Student: The target is an IS110-like transposase N-terminal domain protein from Bacillota, possibly just one domain of it: MISVGIDVSKGKSTVCILKPYGEIVSKPFNITHTQKDLSELSSMLFRLNDEVKIVMEATGIYHLPVLTYLQEKGFFVSVINPYLMKSYRNEKSAKSQNRQD

The starting antibody Fv is: VH: DVQLQESGPSLVKPSQTLSLTCSVTGDSISSGYWSWIRKFPGNRLEYMGYVRSSGGAYYNPSLKSRISITRDTSKNQYYLDLNSVTTEDTATYYCANKGDDYWGQGTLVTVSA VL: DIVLTQSPATLSVTPGNSVSLSCRASQSVEDYLHWYQQKSHESPRLLIKAATSRASGIPSRFSGSGSGTDFTLSINSVETEDFGMYFCQQMYDPLVTFGGGTKLEIK

The two are predicted to dock like this:
Amino acid sequence: MISVGIDVSKGKSTVCILKPYGEIVSKPFNITHTQKDLSELSSMLFRLNDEVKIVMEATGIYHLPVLTYLQEKGFFVSVINPYLMKSYRNEKSAKSQNRQD
Amino acid sequence: DVQLQESGPSLVKPSQTLSLTCSVTGDSISSGYWSWIRKFPGNRLEYMGYVRSSGGAYYNPSLKSRISITRDTSKNQYYLDLNSVTTEDTATYYCANKGDDYWGQGTLVTVSA
Amino acid sequence: DIVLTQSPATLSVTPGNSVSLSCRASQSVEDYLHWYQQKSHESPRLLIKAATSRASGIPSRFSGSGSGTDFTLSINSVETEDFGMYFCQQMYDPLVTFGGGTKLEIK
Repeated sequence: MISVGIDVSKGKSTVCILKPYGEIVSKPFNITHTQKDLSELSSMLFRLNDEVKIVMEATGIYHLPVLTYLQEKGFFVSVINPYLMKSYRNEKSAKSQNRQD
Repeated sequence: DVQLQESGPSLVKPSQTLSLTCSVTGDSISSGYWSWIRKFPGNRLEYMGYVRSSGGAYYNPSLKSRISITRDTSKNQYYLDLNSVTTEDTATYYCANKGDDYWGQGTLVTVSA
Repeated sequence: DIVLTQSPATLSVTPGNSVSLSCRASQSVEDYLHWYQQKSHESPRLLIKAATSRASGIPSRFSGSGSGTDFTLSINSVETEDFGMYFCQQMYDPLVTFGGGTKLEIK
């Protein structure tokens, strides 16, 4: 199972992709909320060809374009509060259960 | 020994809904991608979409106003519903799993008045 | 949409000769390009995965090459059971697409 953390801000986001046990698939990278960048992200996640669980912080309304786009591609997305998201990013292991609603 | 098998009507009238079932044996649909693909007369293949084990689905944009792909993990089945069919929807319909390594035998569906 | 263009549409060959089938993508699909064989009244059969990797049980006379936009399926010493349709498929993007196919037929 692949874990994806998305730190959403106004008009842009930072993405981190981890394998089980905290192995980093990619270093954190930035995207804009444009069709082009969201399409490239969704295609990248599709190509992993594994179960993908996506977690993002609630950031007022700024996460909605990213959330809606990924859900349209069939991805499972959890939106959580920033404290749990910060704790999730600080761990190097998949055994830690991030908080999901 | 994984098997996928399509079932449903072989004849559907225009404007009706085409409904197909894919029954999976030898593996669980609680993980992976579960796809529908169709082959038109003249050998053109079209990827219709998939449902993930979580229940989230993706649809080919050309079909998204009329297609639904759903699953029932308790029955180990997933489903295709295609609304408002026309004669252009006449095709052989296949179900297939992740990476499209396993395909069903296919079922011909004819749309005719 | 990523368009896959296969050529030729039909390829006539005498058994024992070798052939190459082309698949060209409208944009880079890296190596996320697969090859299928489909004989009459059968389901598609995976031949080559990820442009170059033969699927389990596929004879060594089948090989794939290419990356990015230009891909080739090669069949060395065609056998009578090889006649049928050949399709390429990209899985680079969630909207999976197929080529129009090449019919391999006896000359």

Where is the site?

Tutor: It spans helix residues S42, S43, F46, R47 and Q71 to K73, loop residues N49 to E51 and G74 to F76, and strand residues V52 and K53. Target residues have no prefix, while H: and L: mark the antibody's heavy and light chains, each numbered sequentially. All structures and binding effects here are computed, not measured.

Student: What does H:S54A + L:D93Y do? H:S54 rests on F76, and L:D93 hydrogen-bonds to S43.

Tutor: Computed binding goes down sharply, leaving no reliable pose. Tyrosine may be too bulky beside the helix, but either edit could be responsible. The starting design remains the parent, the best so far, on which edits are made.

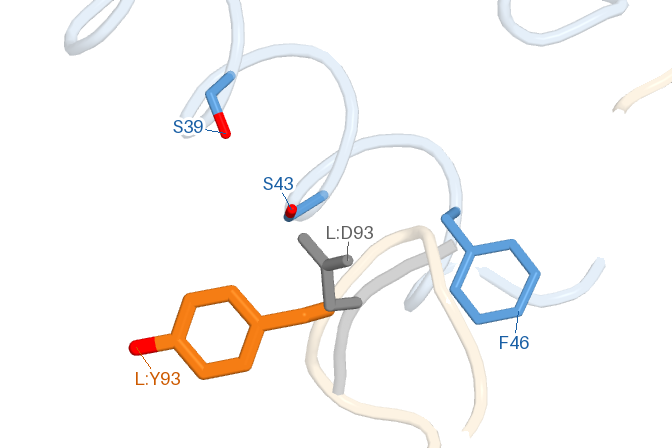
L:D93Y near S39, S43 and F46, overlaid on the parent's pose, with the old side chain gray, the new orange and the target blue. Only one of the repeated predictions is pictured each time, with dashes for its possible hydrogen bonds; the text follows the consensus of the predictions, so the two can differ.

Student: And H:S53R + L:M91W? H:S53 hydrogen-bonds to E51, and L:M91 lies against F46.

Tutor: This brings a large fall in computed binding, and the placement is uncertain. Arginine could in principle pair with E51, but both replacements are bigger and may not fit.

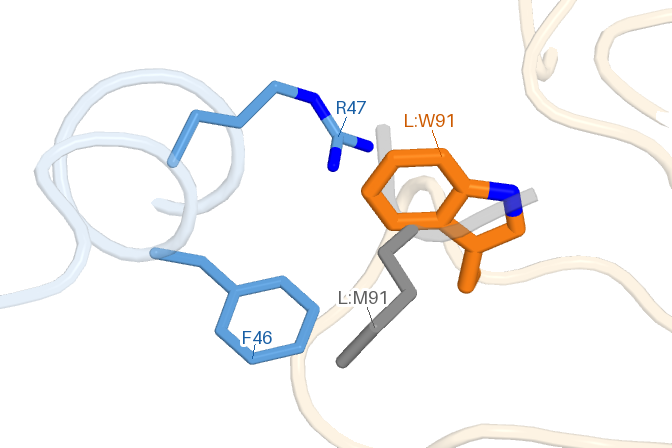
L:M91W beside F46 and R47.

Student: What about H:Y33F + H:S53V, where H:Y33 packs against F46 and the serine bonds to E51?

Tutor: Computed binding drops steeply, with no dependable pose. Each edit removes a hydroxyl, and valine cannot hydrogen-bond to E51 as serine does, which may be the cost.

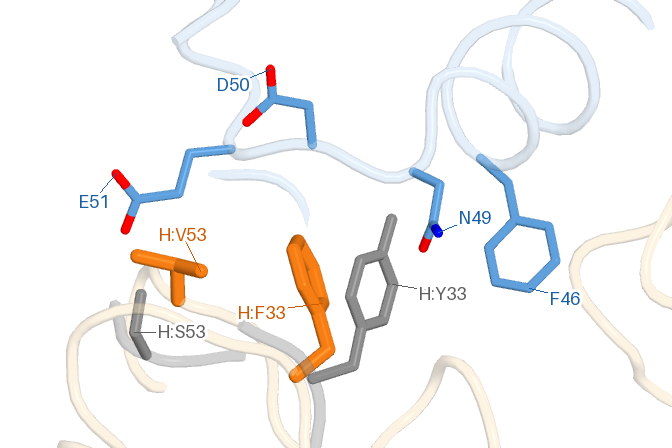
H:Y33F + H:S53V overlaid on the parent's pose, near F46, N49, D50 and E51.

Student: How does H:G56E + H:Y58S fare? The glycine grazes G74, and the tyrosine lies against K73.

Tutor: Down goes computed binding, a long way, and no clear pose emerges. Serine probably cannot cover the long K73 side chain, and glutamate may crowd the loop.

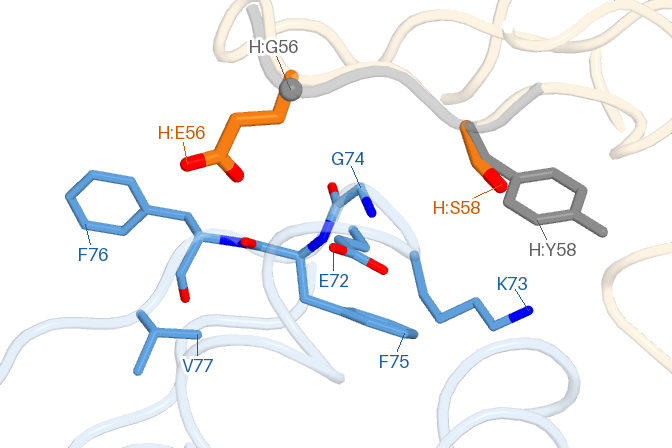
H:G56E + H:Y58S with target residues E72 through V77.

Student: What of L:S53T + L:M91R? L:S53 has no stable contact, while L:M91 leans on F46.

Tutor: Computed binding goes up, making this the parent. L:R91 still packs against F46, H:Y33 gains a hydrogen bond to N49, and L:T53 stays clear of the target. Arginine is flexible and can lie along an aromatic ring, which may help, though the edits are not tested separately.

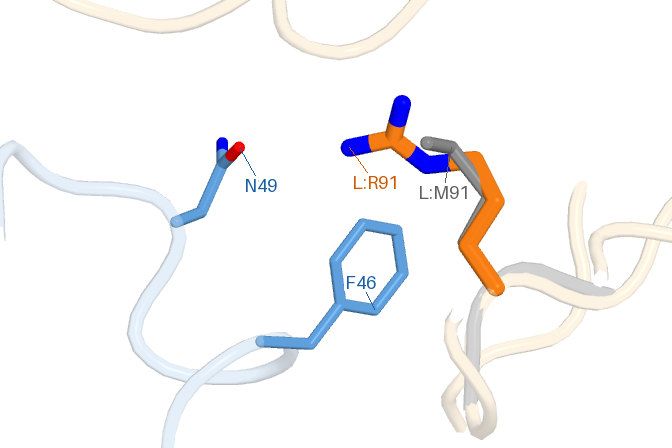
L:M91R with F46 and N49.

Student: And H:G99R + L:Y32G? H:G99 brushes N49, and L:Y32 packs against R47.

Tutor: Computed binding falls heavily, and the model cannot place the antibody with confidence. Glycine removes the ring that meets R47, while the new arginine may lack room near N49.

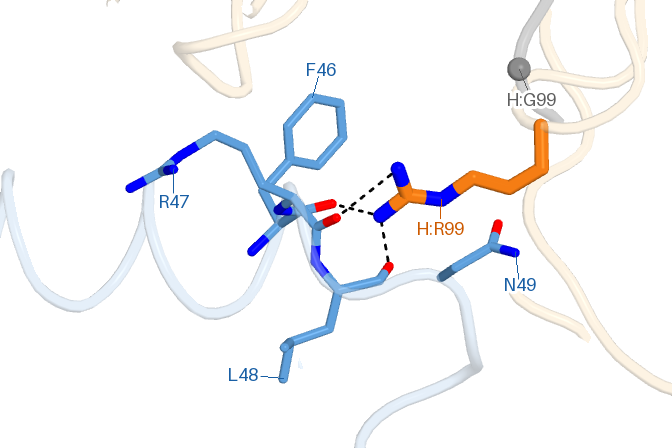
H:G99R beside F46, R47, L48 and N49.

Student: What happens with H:S31P + H:R52K? H:S31 just reaches E51, and H:R52 lies across G74 and F75.

Tutor: There is a steep loss of computed binding and no trustworthy pose. Lysine keeps the charge but lacks arginine's flat end, which probably suits this surface. Proline could also distort CDR-H1.

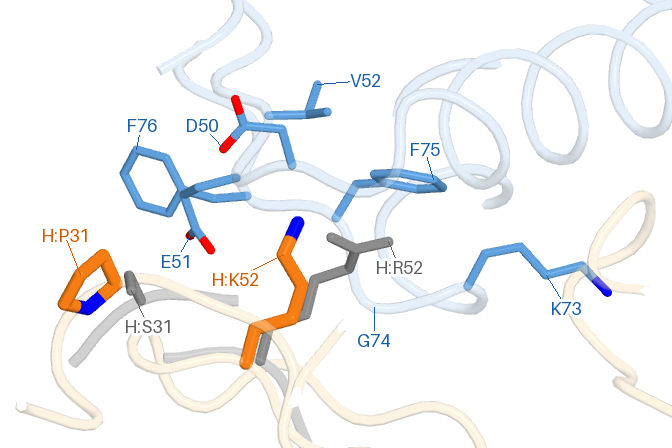
H:S31P + H:R52K near D50 to V52 and K73 to F76.

Student: What about L:D93V alone, replacing the aspartate that bonds to S43?

Tutor: Computed binding rises, and this becomes the parent. Valine only skims S43 and F46, so the hydrogen bond appears dispensable. A compact, uncharged side chain may be easier to bury here.

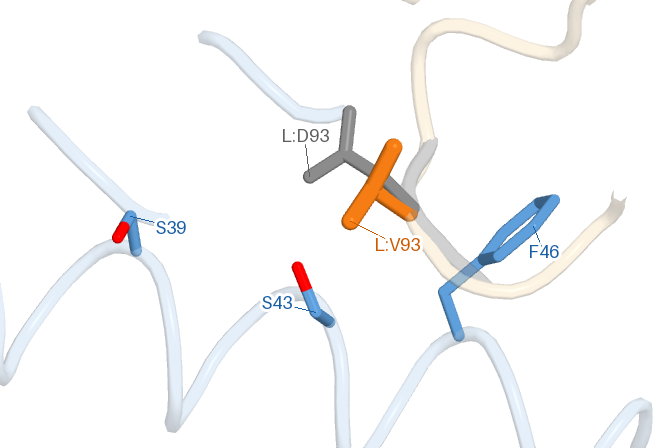
L:D93V beside S39, S43 and F46.

Student: And L:Y32W, changing the ring against R47?

Tutor: That one edit sends computed binding far down, without a credible pose. Being aromatic is apparently not enough, and tyrosine's size or hydroxyl may matter.

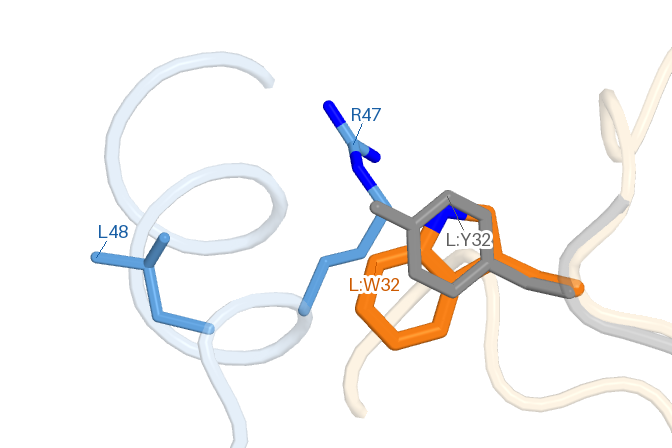
L:Y32W overlaid on the parent's pose, near R47 and L48.

Student: How about H:S54L + H:D100F? The serine sits on F76, and the aspartate makes no lasting contact.

Tutor: Up goes computed binding, and both edits join the parent. H:L54 packs against K53 as well as F76, plausibly offering nonpolar surface to the lysine's stem and the ring. H:R52 and H:K98 gain hydrogen bonds to the backbones of D50 and N49, respectively. H:F100 has no consistent contact but could act indirectly, so the credit cannot be divided.

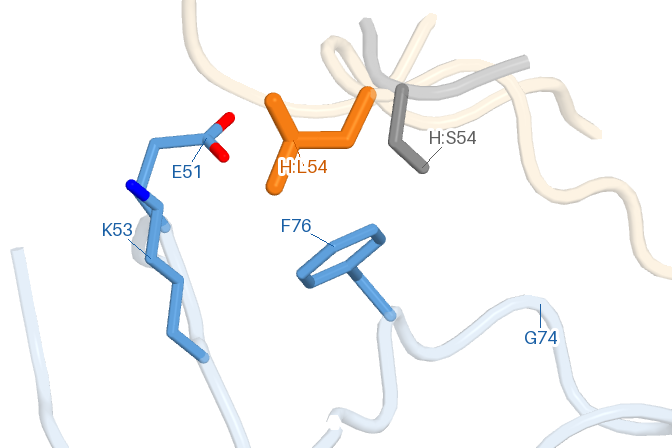
H:S54L among E51, K53, G74 and F76.

Student: What does L:E30S + L:D31N do? Neither residue regularly touches the target.

Tutor: Computed binding holds about level, so the parent stays. The replacements make no regular contact either, suggesting these two charges matter little.

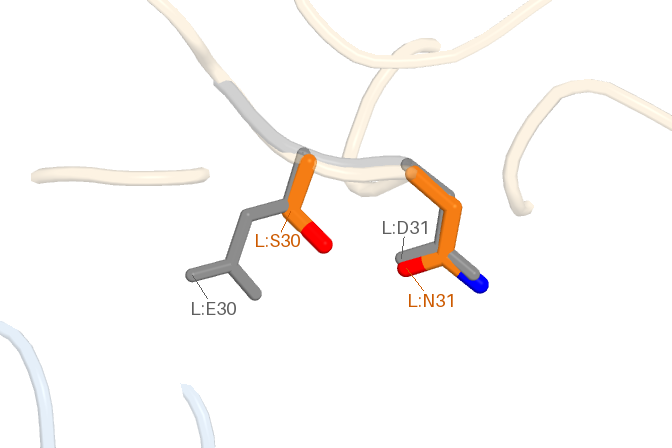
L:E30S + L:D31N, with no target residue near enough to draw.

Student: And H:S53H + L:P94Y? The serine bonds to E51, and the proline nestles against S43 and F46.

Tutor: Computed binding goes down greatly, with the pose unresolved. Tyrosine may overfill the proline's space. This is also another loss involving H:S53, though always alongside a second edit.

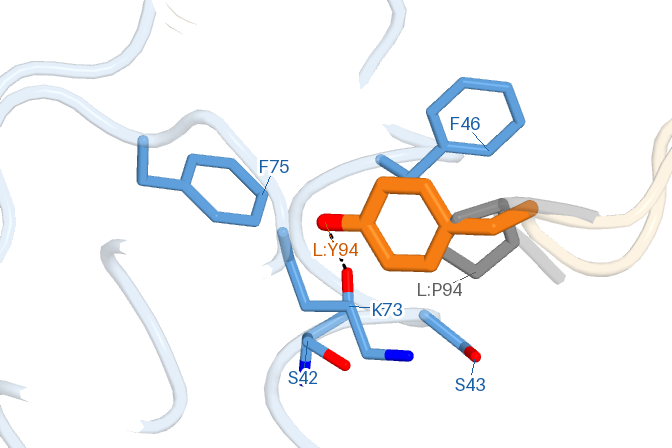
L:P94Y with S42, S43, F46, K73 and F75.

Student: What about H:G32D + L:Y32R? The glycine's backbone hydrogen-bonds to E51, and the tyrosine rests against R47.

Tutor: The drop in computed binding is large. L:R32 packs against R47 and bonds to its backbone, but brings two positive charges together, while H:D32 sits near the negative D50. Repulsion is a likely cause, and L:V96 also loses its packing on F46.

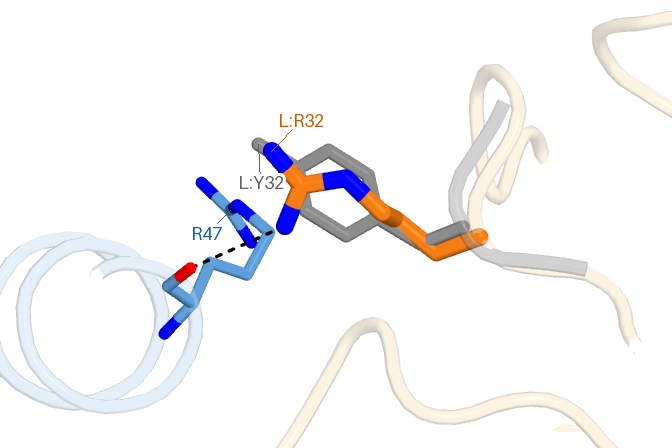
L:Y32R beside R47.

Student: How does H:S30M + H:S31A do? Both serines touch E51 lightly.

Tutor: Computed binding goes down. H:A31 still grazes E51, but H:M30 has no settled contact. The H:R52 bond to D50 and the L:V96 packing on F46 both disappear. Perhaps the serines help position the loop, but their faint contacts do not explain these losses.

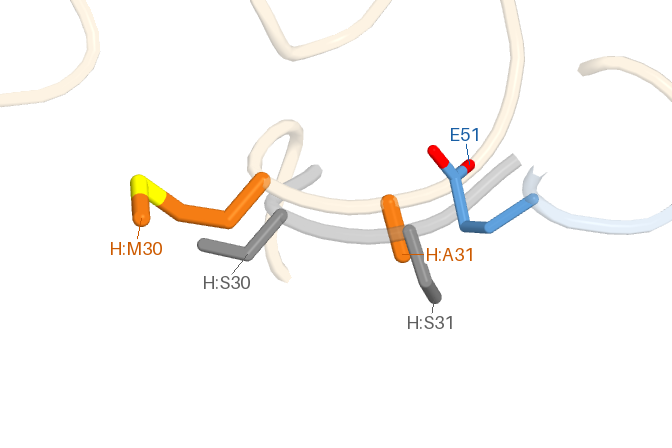
H:S30M + H:S31A near E51.

Student: And H:Y50L + L:V93F? H:Y50 packs against F46 and hydrogen-bonds to the K73 backbone, while L:V93 sits against S43 in this parent.

Tutor: Computed binding declines. H:L50 loses the hydrogen bond and scarcely reaches F46, and L:F93 only brushes S43 and F46. H:R52 also loses its bond to D50, and H:K98 its packing on N49. Leucine probably cannot fill tyrosine's double role, though phenylalanine may share the blame.

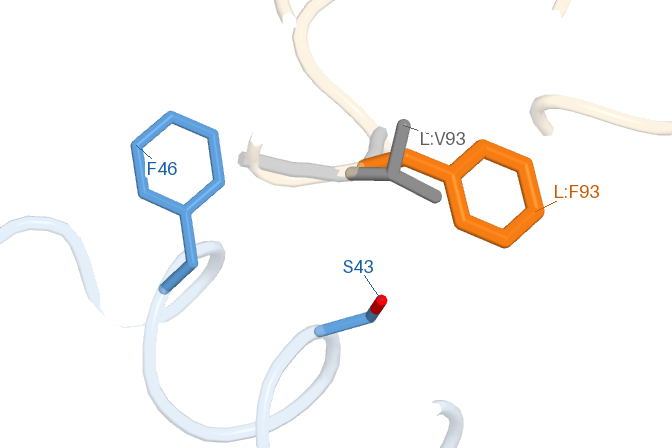
L:V93F beside S43 and F46.

Student: Which design is best overall?

Tutor: The one carrying H:S54L + H:D100F + L:S53T + L:M91R + L:D93V. Its computed binding is far above the start's, and its interface is confidently predicted: VH: DVQLQESGPSLVKPSQTLSLTCSVTGDSISSGYWSWIRKFPGNRLEYMGYVRSLGGAYYNPSLKSRISITRDTSKNQYYLDLNSVTTEDTATYYCANKGFDYWGQGTLVTVSA VL: DIVLTQSPATLSVTPGNSVSLSCRASQSVEDYLHWYQQKSHESPRLLIKAATTRASGIPSRFSGSGSGTDFTLSINSVETEDFGMYFCQQRYVPLVTFGGGTKLEIK

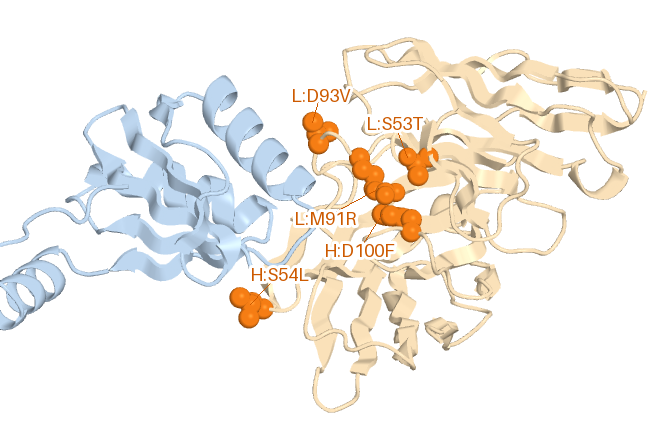
The whole final complex, with the target pale blue, the binder pale orange and side chains that differ from the start as orange spheres.

Student: So what does this target want from a binder?

Tutor: The predictions favor surrounding F46 with H:Y33, H:Y50, L:R91, L:P94 and L:V96, and holding R47 with the tyrosines L:Y32 and L:Y92. They favor a compact nonpolar residue at L:93 beside S43, and leucine at H:54 against K53 and F76. H:Y58 covers K73, and H:R52 covers G74 and F75. The N49 to E51 loop takes hydrogen bonds from H:K98, H:R52, the small polar H:S53 and the H:G32 backbone.

They disfavor replacing L:Y32, even with tryptophan. With less certainty, since those edits come in pairs, they argue against changing H:S53, removing the heavy chain's contacting tyrosines, adding large rings at L:91, L:93 or L:94, and placing like charges beside R47 or D50.